# Mutations in a minibinder against a Streptomyces PE domain-containing protein

The target was a PE domain-containing protein from Streptomyces.

Target sequence: MSAQFEVEPEALRTYARNVGKEVERIRRIRNRIDGVTLSPGAFGKLPESDDLATDYEKQRTDGLEDLKDAASTLEDLVDAVKDTAKAYDRTEDDVDVTFGGR

Starting binder sequence: DKKEKEIEELVKDLAEFAKKFAKSVKVLKKLAKDSPDIPKIVKLQRAITKALIEAIKEFAKLVDSPGAKKALKKILKELKEV

Here is the predicted structure of the unmutated complex.
């Protein structure tokens, strides 16, 4: 390729691929944290220990929901970047239509 | 212990991604500045960053180690500046 410094669809695809890996990592992280449950008695058996366990469960649940939102939104971003790369492909590839399904 | 360390490592991974992601969006906006997708990308970036910050804040309360809490607090501070 020449030293021309124009947008490369490959750079956009690399970005989308890297972000797509993070979607899978975020889902894996969410599953791992979902499996890390501390029983209510983990902080002891006093009444104040029950409050700590309740707060722990709420924080864990809220965080899991936030990770789900992040993963879903990352998928939307990956799609947006792929669409942008396709637009540059069509501009650069502006030649003939395909020869069909032969 | 083992569970607390696993959560800390996972949160650090999220924070590093969030920082790289925020910086990379600036590059993406330059690469595609004529694209009609730019407003959508900005919305998505903001939503992802917010969700990651909230998740890190919630998971930080699950970690009791003073060193782990300090590291996570530093990460949250850096993310707010992004």
């Amino acid at each position: 390729m020449s030293a021309q410094f124009e947008v490369e669809p490959e750079a956009l695809r690399t970005y989308a691929r890297n972000v797509g890996k993070e979607v899978e990592r975020i889902r894996r992280i969410r599953n791992r944290i979902d499996g890390v449950t501390l029983s209510p008695g983990a902080f002891g058996k006093l009444p104040e220990s029950d409050d700590l366990a309740t707060d722990y469960e709420k924080q864990r649940t809220d965080g899991l929901e936030d990770l789900k939102d992040a993963a879903s939104t990352l998928e939307d971003l990956v799609d947006a970047v792929k669409d942008t790369a396709k637009a540059y492909d069509r501009t650069e590839d502006d030649v003939d239509v395909t020869f069909g399904g032969r | 212990d083992k569970k607390e360390k696993e959560i800390e490592e996972l949160v650090k991974d999220l924070a590093e991604f969030a920082k790289k992601f925020a910086k990379s969006v600036k590059v993406l906006k330059k690469l595609a500045k004529d694209s009609p997708d730019i407003p959508k990308i900005v919305k998505l970036q903001r939503a992802i960053t917010k969700a990651l910050i909230e998740a890190i804040k919630e998971f930080a309360k699950l970690v009791d180690s003073p060193g782990a809490k300090k590291a996570l607090k530093k990460i949250l501070k850096e993310l707010k500046e992004v």

Nothing here was tested at the bench; the structures and the outcomes alike are computational predictions.

1. The first mutation was I41G, in helix 2 of the binder, where the isoleucine rested against target L77. Introduced into the starting design, the initial parent sequence, it was predicted to impair binding severely. The mutant could not be placed on the target with confidence, so its contacts were unknown. Glycine probably cost both a hydrophobic contact and some helix stability, and I41 stayed.

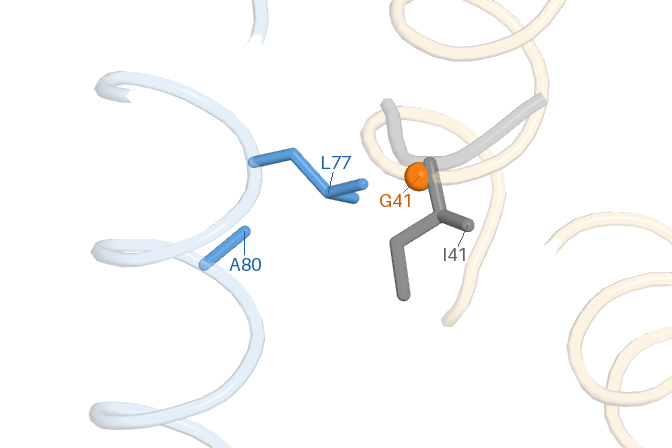
I41G laid onto the parent's pose near target L77 and A80, with the old side chain in gray, the new residue in orange and the target's residues in blue. The close-ups each come from a single predicted structure, whose polar contacts are dashed; some don't hold up in repeat predictions, and the text doesn't count them.

2. L62A shortened a helix 2 leucine that lay against target Y56, Q59 and R60. With L62A in place, predicted binding was weaker than for the parent sequence. No reliable pose emerged, but a methyl group presumably could not span the surface that leucine had covered. The mutation was dropped.

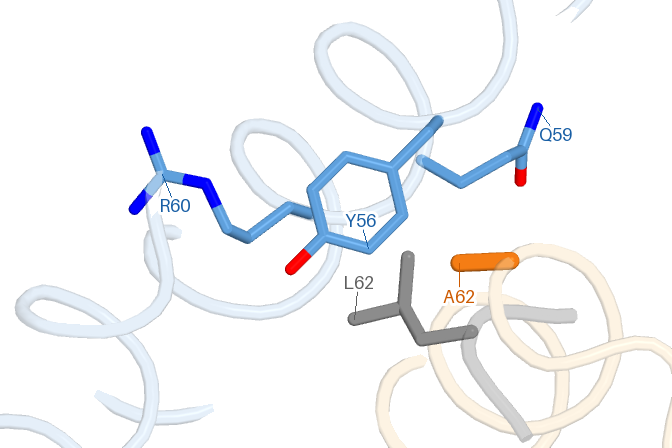
L62A beside target Y56, Q59 and R60.

3. F59R replaced a helix 2 phenylalanine that contacted target I33, G63, L64 and L67. The prediction was a far worse binder. The pose of this mutant was uncertain too. The likely trouble was a charged group in a nonpolar patch, where arginine would have to shed water with little in return, and F59 was retained.

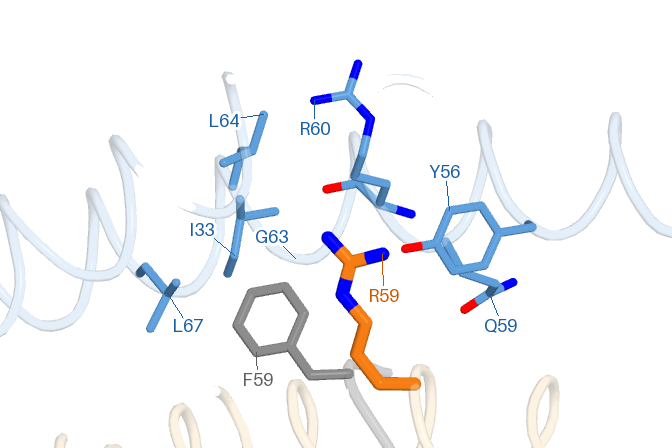
F59R with target I33, Y56, Q59, R60, G63, L64 and L67.

4. E58H changed a helix 2 glutamate that touched target Q59, D62 and G63, with its negative charge close to that of D62. Computed affinity increased greatly relative to the parent sequence. The histidine kept all three neighbors and formed a hydrogen bond to target Q59. Elsewhere, binder I41 gained target A80 and V81, binder L28 lost V81, and the charge of binder E54 no longer sat close to target D66. Relief of repulsion along this acidic stretch, together with the hydrogen bond, plausibly explained the gain. E58H became part of the parent sequence.

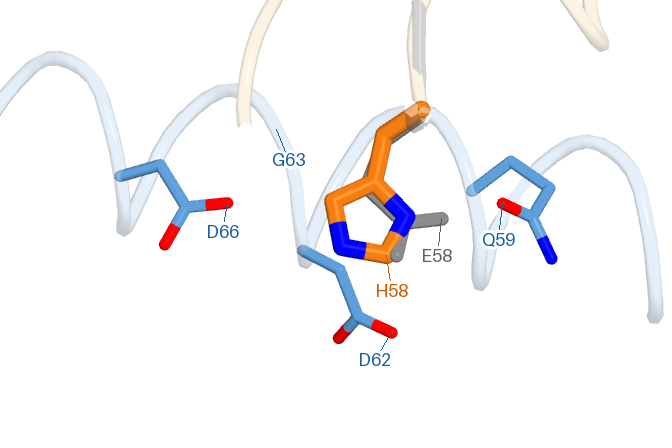
E58H alongside target Q59, D62, G63 and D66.

5. A55F enlarged a helix 2 alanine that touched target L67. In the model, this made the binder bind the target better. The ring reached target I33 and G63 as well as L67, apparently filling hydrophobic space that alanine had left open. Contacts along binder helix 1 shifted too: K3, E6 and I7 picked up target A42, V36 and F43, respectively. Binder K3 lost a hydrogen bond to the backbone of target T37, and binder L14 lost its packing against target I29 and L67. A55F was carried forward with E58H.

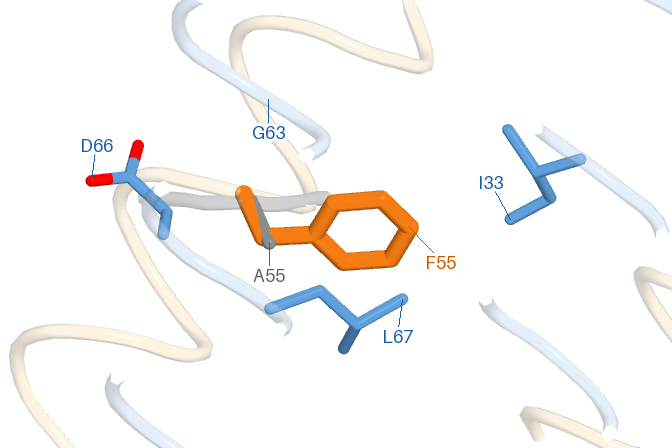
A55F among target I33, G63, D66 and L67.

6. E54Y exchanged a helix 2 glutamate that only grazed target D66. Swapped into the parent sequence, the tyrosine did not appreciably alter predicted binding. It made the same marginal contact, suggesting that this position lay too far toward the rim for a ring to add useful packing. The parent kept E54.

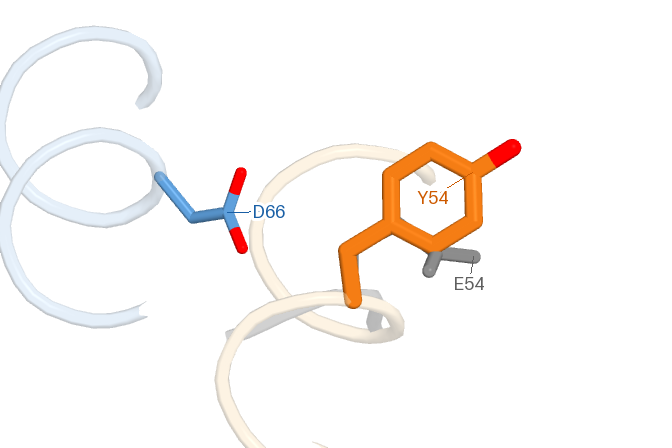
E54Y next to target D66.

7. E9G removed a helix 1 side chain that formed a salt bridge with target R32. With glycine in place, modelled binding was about the same as for the parent sequence. The glycine had no consistent contact with the target. The bridge therefore seemed to be worth little, as is common for ion pairs that compete with water. E9G was not adopted.

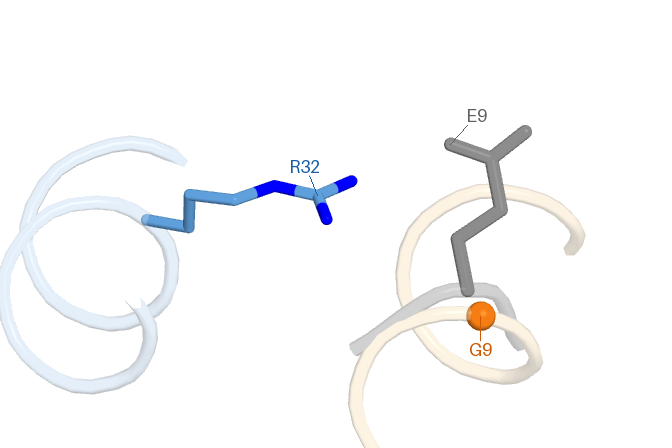
E9G beside target R32.

8. F59Y added a hydroxyl to binder F59, which in the current parent leaned on target I33. The result was a worse predicted binder. The tyrosine still met I33 and also reached target F43, while binder L14 regained target I29, so the contacts alone did not account for the loss. One possibility was the cost of burying a hydroxyl among nonpolar groups. The phenylalanine stayed.

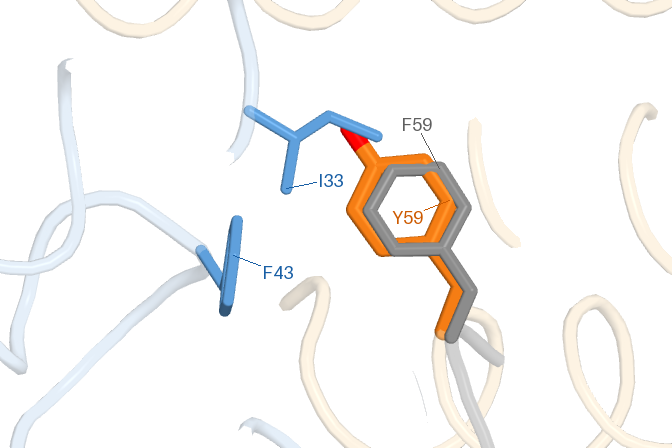
F59Y with target I33 and F43.

9. D37N neutralized an aspartate near the start of binder helix 2 that made only glancing contact with target T84. Predicted affinity, with the parent sequence as reference, was maintained. The asparagine hydrogen-bonded to T84, binder S24 gained a hydrogen bond to target Y15, and binder L28 and Q45 picked up target V81 and L77, respectively. These additions brought no evident benefit, perhaps in part because the hydrogen bonds merely replaced ones to water. The parent was left as it was.

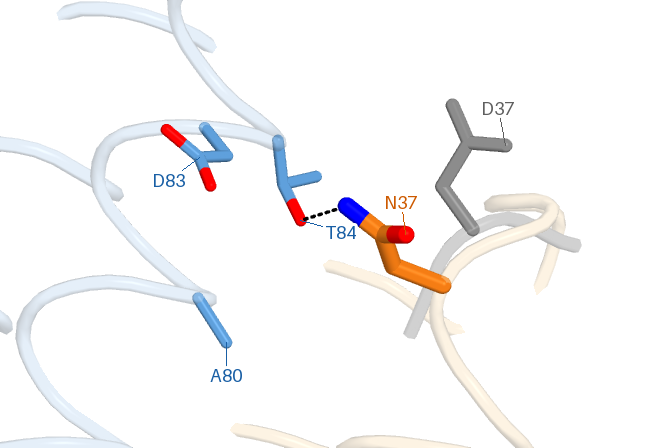
D37N near target A80, D83 and T84.

10. I7P put proline in place of a helix 1 isoleucine that sat against target F43. The mutation made the design bind worse in the prediction. Proline held no steady contact, and binder K3 and E6 lost target A42 and V36, although binder L14 and E16 gained target I29 and R25 further along. Lacking a backbone amide hydrogen, proline probably disturbed the start of the helix as well as removing a hydrophobic contact. It was discarded.

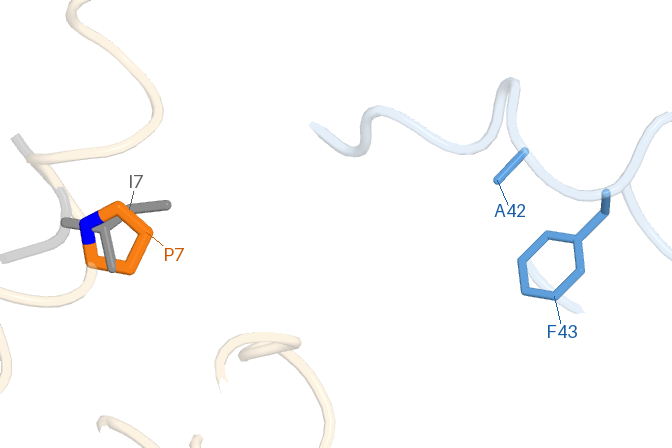
I7P alongside target A42 and F43.

11. K20R altered a helix 1 lysine that lay against target E22 and formed a salt bridge with it, while sitting near the positive charge of target R25. Placed in the parent sequence, the mutation left computed binding essentially unchanged. Arginine reproduced both the attraction and the repulsion, which was presumably why nothing was gained. K20 remained.

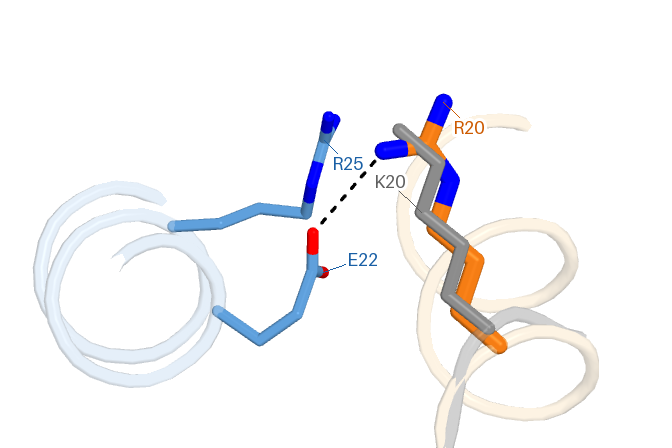
K20R with target E22 and R25.

12. L62F substituted a ring for the helix 2 leucine, which by now contacted target T37, Y56, Q59 and R60. With L62F in place, binding was expected to be weaker than for the parent sequence. The phenylalanine traded target T37 for F43 and kept the rest, and binder E16, L28 and Q45 gained target R25, V81 and L77, respectively. The contacts gave no clear cause, but since alanine had also fared worse, the site seemed to prefer the size and shape of leucine. L62 was kept.

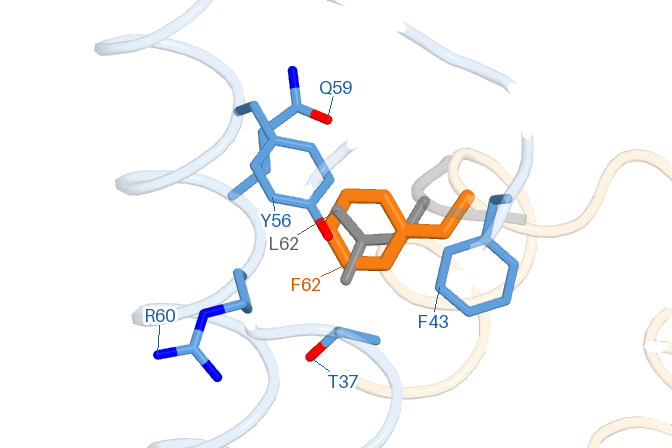
L62F among target T37, F43, Y56, Q59 and R60.

13. L10D introduced an acid where a helix 1 leucine nestled among target I29, R32 and I33. The model returned a far worse binder. The aspartate formed a salt bridge with R32 but gave up the leucine's packing. Binder K3, E6 and I7 also lost target A42, V36 and F43, though binder L14 gained target I29. An ion pair apparently could not pay for placing a charge against two isoleucines, and the mutant was set aside.

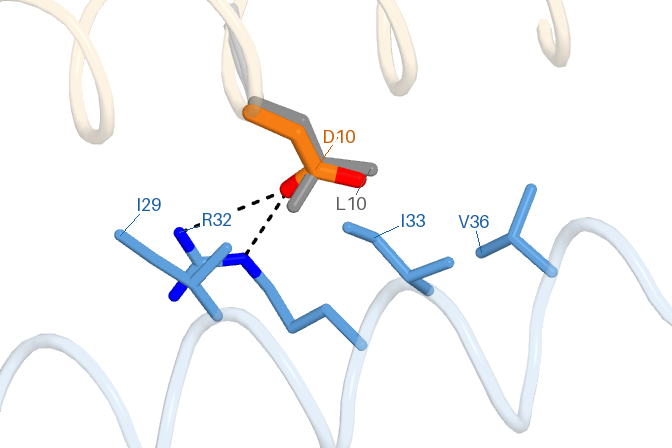
L10D beside target I29, R32, I33 and V36.

14. F59V put a smaller, beta-branched side chain where binder F59 met target I33. Modelled affinity decreased sharply against that of the parent sequence. The valine made no persistent contact with the target. Hydrophobicity alone was evidently insufficient: taken with the arginine and tyrosine mutants, this suggested a need for both reach and a wholly nonpolar side chain. Valine's lower helix propensity may have added to the cost, and F59 again stayed.

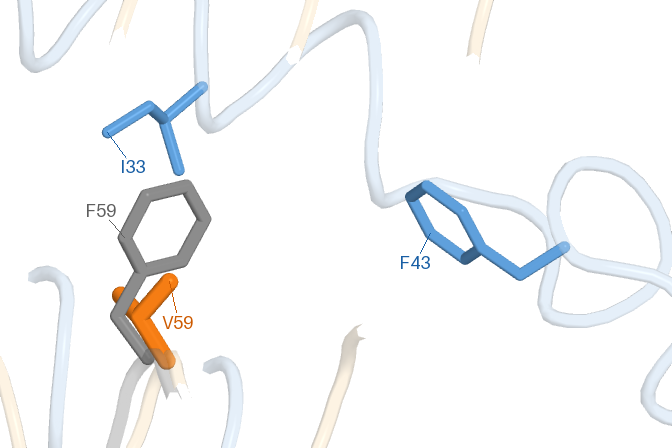
F59V near target I33 and F43.

15. L14M lengthened a helix 1 side chain that only brushed target I29. This made the binder bind worse, according to the model. The methionine packed against both target I29 and I33, so the contacts did not explain the outcome. Ordering a more flexible side chain, or disturbing the binder's own core, might have outweighed the extra packing. The parent kept L14.

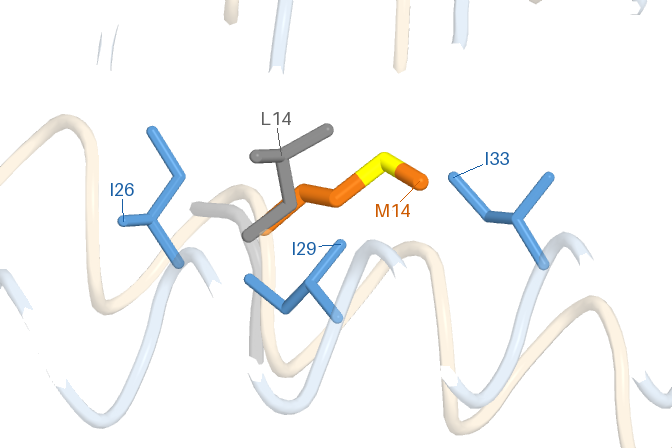
L14M with target I26, I29 and I33.

16. L44Q placed a polar amide where a helix 2 leucine lay across target T73, D76 and L77. Swapped into the parent sequence, it made no real difference to predicted binding. The glutamine held only L77, binder I48 lost that same residue, and binder K20 lost its salt bridge to target E22. Meanwhile binder D34 reached target V7, and binder S35 hydrogen-bonded to target Y88. Gains and losses may have cancelled, or the site may have been exposed enough to accept an amide. L44Q was not carried forward.

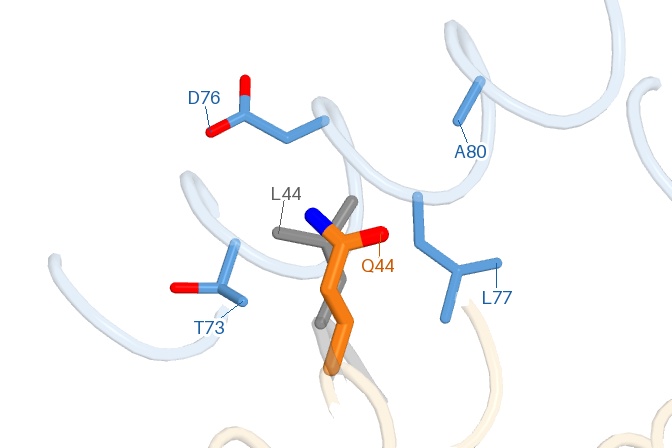
L44Q alongside target T73, D76, L77 and A80.

17. L31W enlarged a leucine near the end of binder helix 1 that touched target L12. With tryptophan in place, predicted binding was stronger than for the parent sequence. The indole kept L12 and spread over target V7, A11 and Y15. In addition, binder S35 gained a hydrogen bond to target Y88, and binder L14 settled against target I29. The broad ring probably helped by covering a nonpolar surface that leucine had only partly used. L31W joined E58H and A55F in the parent sequence.

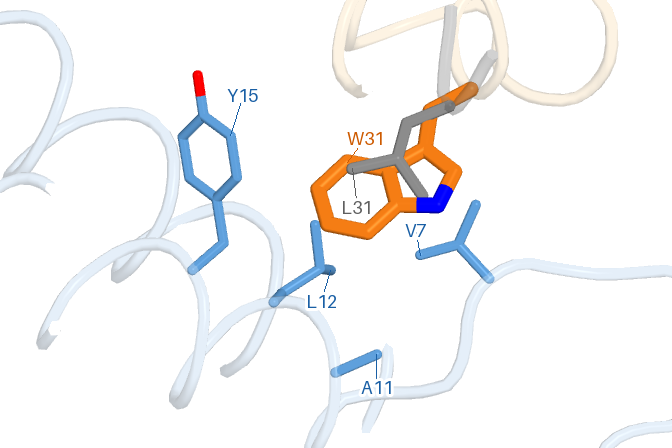
L31W among target V7, A11, L12 and Y15.

18. L28F put a ring one turn earlier in helix 1, where the leucine bridged target Y15 and L77. The computed result was a far worse binder. The phenylalanine kept Y15 but lost L77. Binder S24 lost its backbone hydrogen bond to Y15, binder V27 lost its contact with Y15, and binder L62 came away from target T37. Binder Q45 gained a hydrogen bond to target Y15 and packing with L77, and the backbone of binder F55 bonded to target D66, but these did not compensate. The ring likely crowded an already close fit around Y15, and L28 was retained.

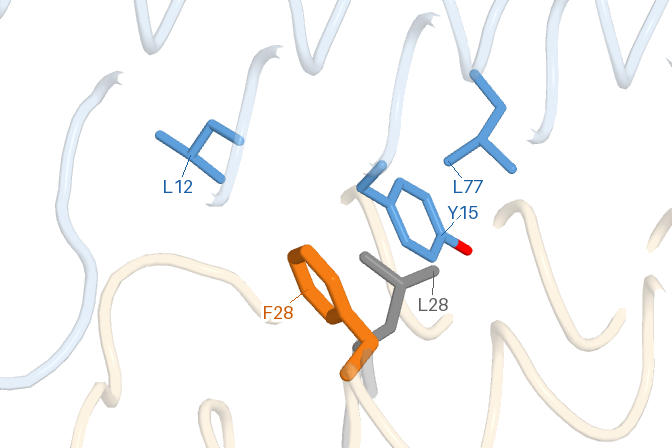
L28F beside target L12, Y15 and L77.

The best design overall was mutant 17, which carried L31W, A55F and E58H. It was predicted to bind far better than the starting design, and its interface was modelled with confidence.

Final binder sequence: DKKEKEIEELVKDLAEFAKKFAKSVKVLKKWAKDSPDIPKIVKLQRAITKALIEFIKHFAKLVDSPGAKKALKKILKELKEV

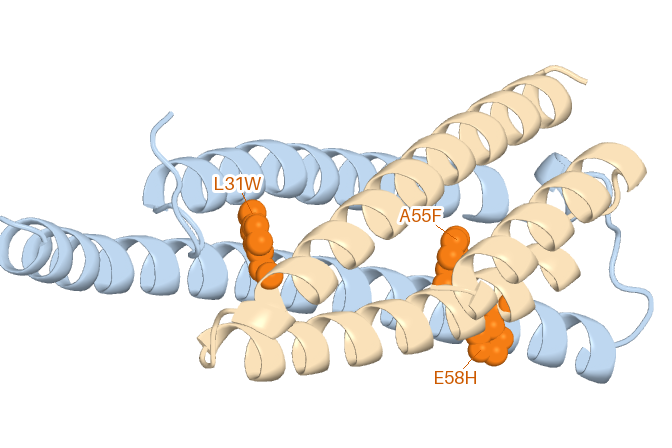
The whole final complex, with the target in pale blue, the binder in pale orange and the side chains from L31W, A55F and E58H as orange spheres.

Taken together, the predictions favored two helices presenting well-fitted hydrophobic side chains to a long, largely nonpolar face of the target. Around target I29, I33 and L67, they favored leucine at binder positions 10 and 14 and phenylalanine at 55 and 59, flanked by binder I7 and L62. At the other end, they favored a broad aromatic at binder position 31 over target V7, A11, L12 and Y15, leucine at 28 between target Y15 and L77, and isoleucine at 41 against target L77, A80 and V81. Beside target Q59 and D62, binder position 58 did much better with a hydrogen-bonding histidine than with an acid. Binder positions 9, 20, 37, 44 and 54 each tolerated the one substitution tried, without benefit.

The predictions argued against charge at binder positions 10 and 59, even a hydroxyl at 59, shorter side chains at 41, 59 and 62, methionine at 14 and proline at 7. They favored added bulk where there appeared to be nonpolar surface left to cover, at 31 and 55, and disfavored it at 28 and 62, where leucine already seemed to fit.